# Design review: a minibinder for the MIB/HERC2 domain

This site on the MIB/HERC2 domain of human putative HERC2-like protein 3 poses a mixed chemical problem. Aromatic side chains lie beside polar strands and charges of both signs, so a binder must cover hydrophobic surface without leaving buried polar groups unpartnered.

Target sequence: SGPELAAMMKIGTRVMRGVDWKWGDQDRPPPGLGRVIGELGEDGWIRVQWDTGSTNSYRMGKEGNYDLKLAELP

Starting 88-residue minibinder: MSKKIKKLKKKFKKKAEKLLKLLDEPGAKELRKDYLEFLRHNTGEQLGVVENVDEKQSEKEKEMIIKQEEAFVDINIKKVKKVIKANQ

Predicted complex (target, then binder):
Amino acid sequence: SGPELAAMMKIGTRVMRGVDWKWGDQDRPPPGLGRVIGELGEDGWIRVQWDTGSTNSYRMGKEGNYDLKLAELP
Amino acid sequence: MSKKIKKLKKKFKKKAEKLLKLLDEPGAKELRKDYLEFLRHNTGEQLGVVENVDEKQSEKEKEMIIKQEEAFVDINIKKVKKVIKANQ
């Protein structure tokens, strides 16, 4: 679930776009991979560096939105 | 702080401020509200990251960090300008 995913995210966690992603191709190429580079903020935002080098913040809890998920699948 | 890093920080600040001004233009109000919030939040955080880049990092690391934050701003200036132009 979203809250469970957010609780698992720590610096270095490998991530990819999640269920609420609305930001187009910022994570390119599909499926884009990144890593968490900062702690989840109290405002529900978390910083990610994509493997392409760009760095952005995404929602992990902000107003119930979850932009990211763990990159590995079961 | 080196003159190179100081110039890079100033260049970044100008670009970030340009994006924020573009978001205030009437044509930018055609963007989704959640996308406007996303752009404002990210640009604000990036200004802080770039401002604080002087800490314990080498000159090369400082330059890389500024360029990494700049990439988001560059892409979105282009996207927002396109939306504004399409609505004029």

All structures and binding outcomes here are computed, not measured. Each variant is made from the best design so far, called the parent. At the start, binder helix 3 supplies most contacts, joined by the preceding loop and helix 4.

## The charged rim and target Trp45

The first variant combines p.Arg32Phe, p.Asp34Glu and p.Glu69Pro. In the parent, loop residue Arg32 rests against target Lys22 and hydrogen-bonds to its backbone. Asp34 on helix 3 forms a salt bridge with that lysine, and Glu69 on helix 4 forms one with target Arg47. In prediction, the triple mutant looks like a wash, and the parent stays. The model cannot place the variant reliably, so contacts do not explain the tie, and it is weak evidence that this helix tolerates proline.

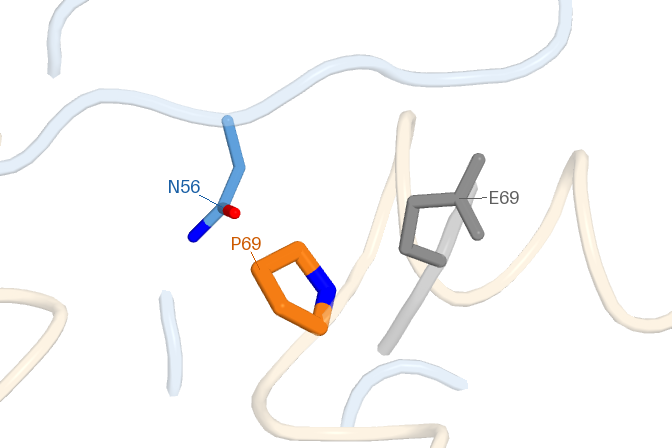
Binder p.Glu69Pro near target Asn56, with the old side chain gray, the new one orange and target residues blue. Each close-up shows one of several predicted models, with close polar atoms joined by dashes; some don't hold up in repeat predictions, and the text doesn't count them.

Next, p.His41Met replaces a helix 3 ring that lies against target Trp45, while p.Glu69Leu removes the acid paired with target Arg47. Predicted binding goes down, and neither is kept. No dependable binding geometry emerges; losing either the ring contact or the salt bridge could be responsible.

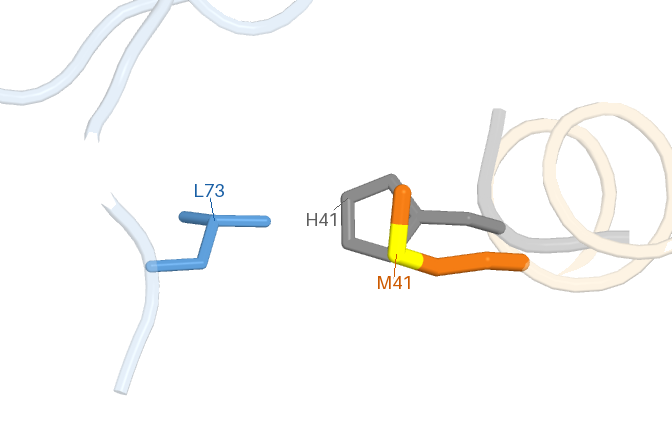
Binder p.His41Met, shown with target Leu73.

On its own, p.His41Ser puts a small hydroxyl side chain in place of that same ring against target Trp45. Versus the parent, this variant is predicted to be the weaker binder and is dropped. Its placement is uncertain, but the single mutation shows that position 41 matters in the model. Histidine probably offers the indole a flat packing surface that neither serine nor methionine reproduces.

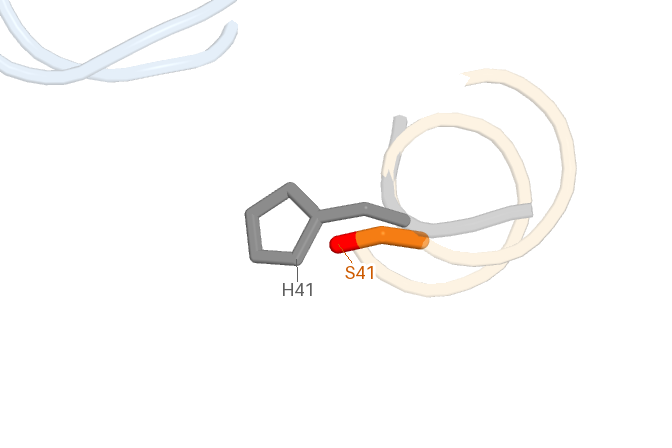
Binder p.His41Ser, with no target residue near enough to draw.

## The polar strand and the aromatic cluster

Another variant carries p.Val49Gln, p.Gln68His and p.Glu69Gln. Binder Val49, on helix 3, only grazes target Arg47, the salt-bridge partner of Glu69, while binder Gln68 hydrogen-bonds to the target's Gln49. Honestly, the modelled mutant looks like a wash, and it is not kept.

The binder's new Gln49 and Gln69 both hydrogen-bond to target Thr55, and His68 bonds to the backbone of target Thr52 while lying against Gly53 and Ser54. Binder Asp34 gains a salt bridge to target Arg59, but Arg32 loses its backbone bond. The gains plausibly just offset the losses.

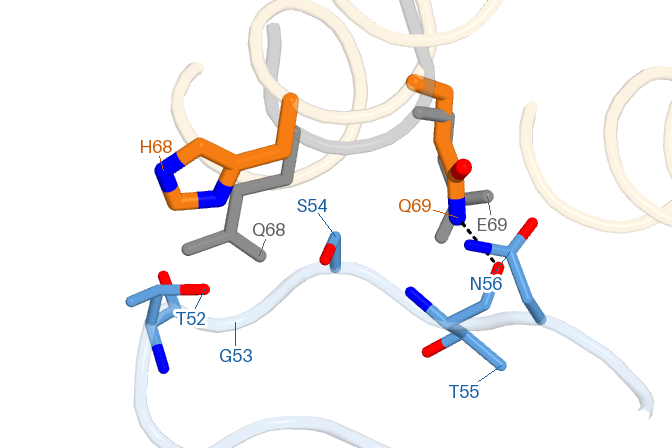
Binder p.Gln68His and p.Glu69Gln, with target Thr52 through Asn56.

The mutations p.Phe38Gly, p.Val49Ile and p.Gln68Ala come together. Phe38, on helix 3, nestles among target Trp23, Gln26, Trp45 and Tyr58; Val49 skims target Arg47, and Gln68 bonds to target Gln49. What happens to computed binding is that it goes down, so the parent stays. The complex is poorly defined. Glycine would vacate the aromatic cluster and loosen the helix, making it the likeliest cause, though it is not tested alone.

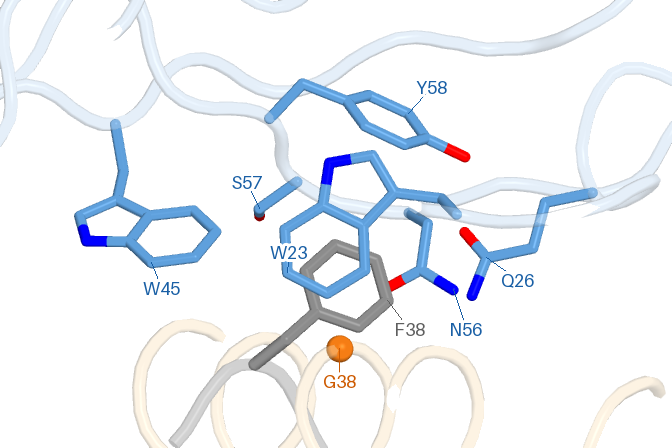
Binder p.Phe38Gly among target Trp23, Gln26, Trp45, Asn56, Ser57 and Tyr58.

A related variant joins p.Phe38Gly to p.Gln68Ser and p.Glu69His, changing the same ring and the partners of target Gln49 and Arg47. Versus the parent, it is the weaker predicted binder and is set aside. Again the model finds no convincing arrangement. The shared loss of Phe38 strengthens the suspicion that its ring anchors the interface.

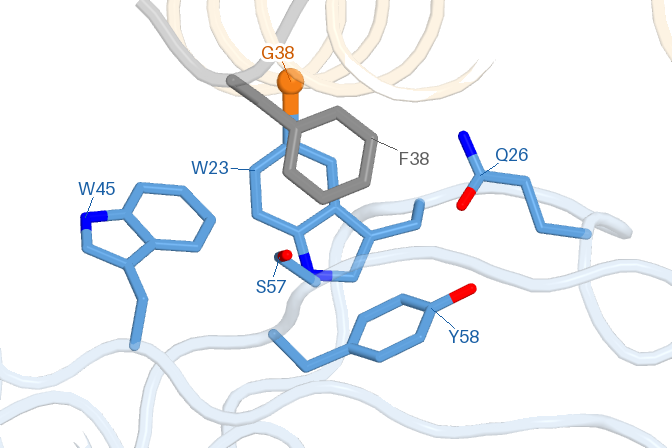
Binder p.Phe38Gly, with target Trp23, Gln26, Trp45, Ser57 and Tyr58.

## The Lys22–Trp23 loop of the target and binder helix 4

The pair p.Arg32Asp and p.Glu69His reverses the charge resting on target Lys22 and removes the acid facing target Arg47. In the model, this mutant looks like an improvement, and it becomes the parent.

Asp32 now forms a salt bridge with target Lys22, while His69 meets target Ser54 and hydrogen-bonds to the Thr55 backbone. Binder Asp34 picks up target Arg59 but also nears the like-charged Glu63. Binder Glu45 loses its bridge to target Arg47, and Gln68 its bond to target Gln49. Putting an acid beside a lysine is a plausible benefit, but the two mutations cannot be credited separately.

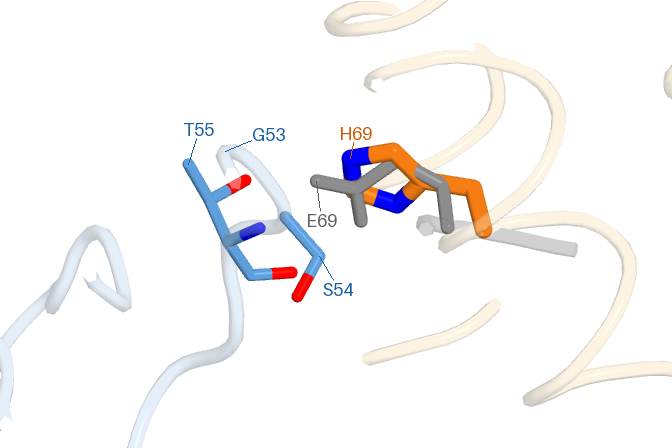
Binder p.Glu69His beside target Gly53, Ser54 and Thr55.

The next variant has p.Tyr35Leu, p.Phe72His and p.Ile75His. Tyr35 leans on target Trp23; on helix 4, Phe72 just brushes target Asn56 and Ile75 has no consistent partner. Predicted binding stays put, as does the parent. Leu35 still meets target Trp23, and both new histidines remain peripheral. Binder Glu45 regains target Arg47 while His69 loses its strand contacts, perhaps an even exchange.

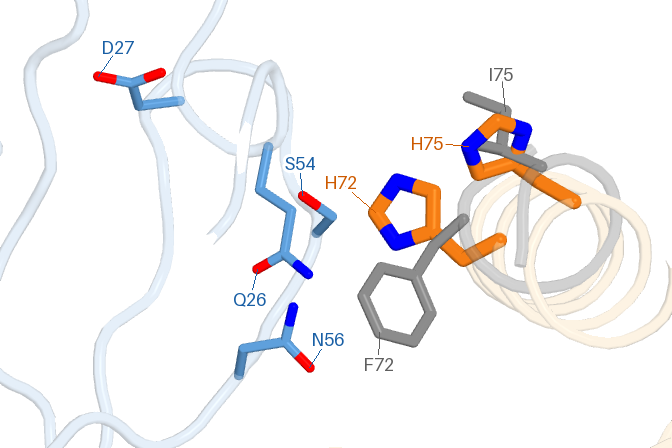
Binder p.Phe72His and p.Ile75His, with target Gln26, Asp27, Ser54 and Asn56.

Then come p.Glu17Lys, p.Tyr35Lys and p.Glu37Asp. Glu17, on helix 1, makes no lasting target contact, and Tyr35 lies against target Trp23. Glu37 pairs with target Lys62 but sits near the like-charged Glu63. Versus the parent, this variant is predicted to be the stronger binder, and all three mutations carry forward.

Lys35 keeps the Trp23 contact, Lys17 remains unengaged, and Asp37 loses the salt bridge without escaping Glu63. Binder Phe38 adds target Asn56 and Glu45 recovers target Arg47, while His69 lets go of the strand. These contacts do not clearly explain the gain.

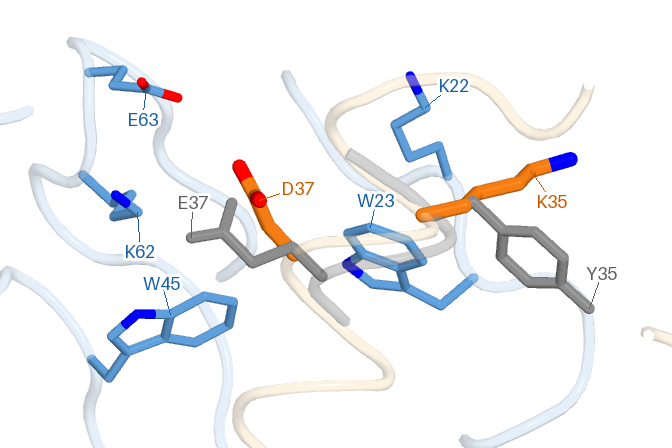
Binder p.Glu37Asp and p.Tyr35Lys, with target Lys22, Trp23, Trp45, Lys62 and Glu63.

## The contact face of helix 3

Here p.Phe38Trp enlarges the ring seated in the target's aromatic cluster, and p.Gln68Leu replaces a residue now scarcely reaching target Gly53. Honestly, the mutant looks like a large step backward in predicted binding, and it is discarded. It has no reliable docking position. Tryptophan may overfill the space that glycine would leave empty, although Leu68 could contribute.

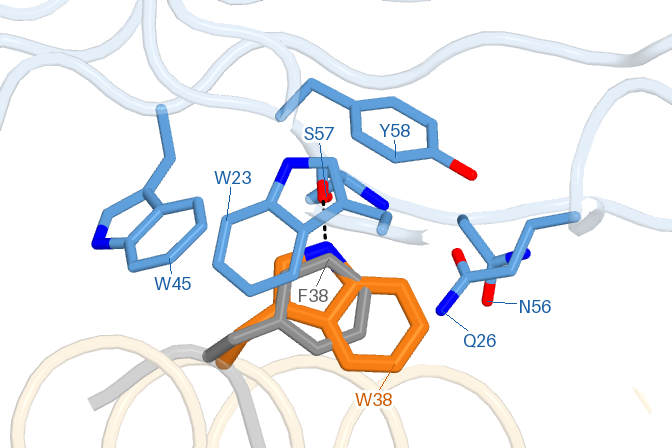
Binder p.Phe38Trp among target Trp23, Gln26, Trp45, Asn56, Ser57 and Tyr58.

With p.Asp34Ile and p.His41Thr, β-branched residues replace the acid bridging target Lys22 and Arg59 and the ring against target Trp45. What happens to modelled binding is that it falls sharply, so neither is kept. The new contacts cannot be read with confidence. Lost charge pairing, lost ring packing and poorer helix formation are all plausible causes.

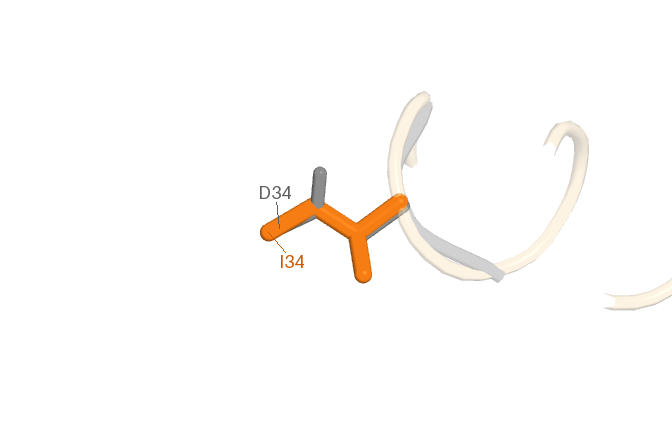
Binder p.Asp34Ile, with no target residue within drawing range.

A further variant combines p.His41Gly, p.Glu45Tyr and p.Gln68Ser. His41 covers target Trp45, binder Glu45 pairs with target Arg47 and hydrogen-bonds to Ser57, and Gln68 grazes target Gly53. Versus the parent, it is predicted to be much the weaker binder and is dropped. Its binding mode is unresolved. The result fits the other His41 replacements, though losing Glu45 may add to the cost.

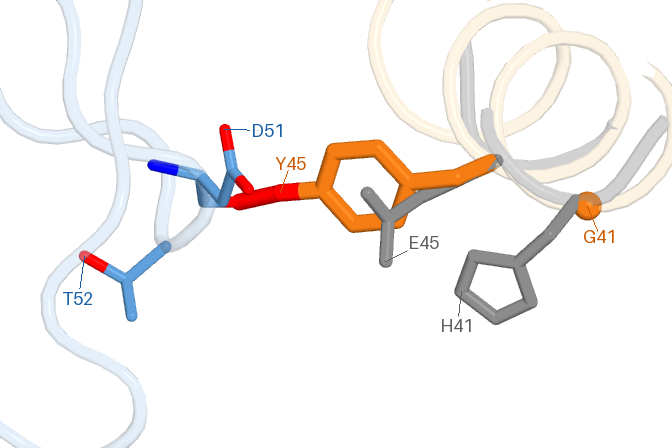
Binder p.Glu45Tyr and p.His41Gly, with target Asp51 and Thr52.

## Around target Ser54 and Trp23

The mutations p.Val49Ile and p.Gln68Asp alter two residues that only brush the target, at Arg47 and Gly53 respectively. The computed mutant looks like an improvement and becomes the parent. Ile49 settles against target Arg47, while Asp68 lies against target Ser54 and hydrogen-bonds to it and to the Thr55 backbone. Extra bulk at 49 and a short hydrogen-bond acceptor at 68 may each firm up a loose contact; neither is isolated.

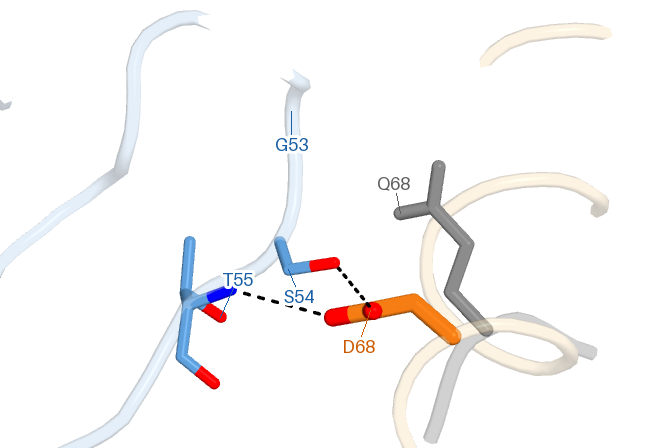
Binder p.Gln68Asp beside target Gly53, Ser54 and Thr55.

The single mutation p.Lys35Tyr restores the starting residue where lysine now makes only glancing contact with target Trp23. Predicted binding goes up slightly, and tyrosine is kept. Tyr35 rests against the indole, probably offering a broader, more rigid surface. This suggests that Lys35 is not the source of the earlier triple mutant's gain.

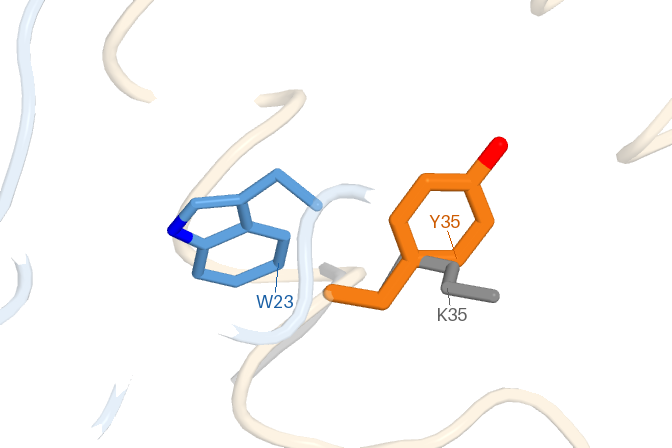
Binder p.Lys35Tyr beside target Trp23.

## The interface as a whole

This last variant is the best overall, with far better predicted binding than the start. It carries p.Glu17Lys, p.Arg32Asp, p.Glu37Asp, p.Val49Ile, p.Gln68Asp and p.Glu69His.

Final sequence: MSKKIKKLKKKFKKKAKKLLKLLDEPGAKELDKDYLDFLRHNTGEQLGIVENVDEKQSEKEKEMIIKDHEAFVDINIKKVKKVIKANQ

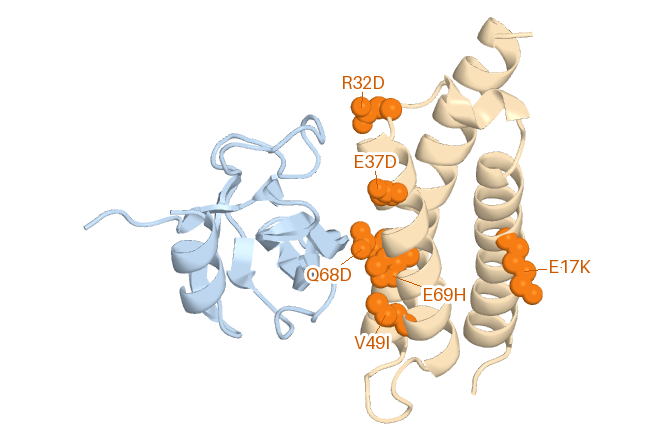
The final complex, with the target pale blue, the binder pale orange and side chains that differ from the start as orange spheres.

The predictions favor a helix presenting Phe38 to the target's aromatic cluster and His41 to target Trp45. Position 35, against target Trp23, is more forgiving: tyrosine slightly beats lysine, and leucine appears tolerated.

Around this core, the favored designs match acids to target bases: Asp32 to Lys22, Asp34 to Lys22 and Arg59, and Glu45 to Arg47. They also offer hydrogen bonds to the target's Ser54–Ser57 strand through Asp68, Asn42 and Gln46, the last two never varied. Binder Ile49 and His69 have less certain roles, since their contacts shift between models; His69 ends up bonded to target Arg47.

The predictions argue against replacing His41 and, from combined mutations only, against shrinking or enlarging Phe38 or removing the acids at binder positions 34 and 45.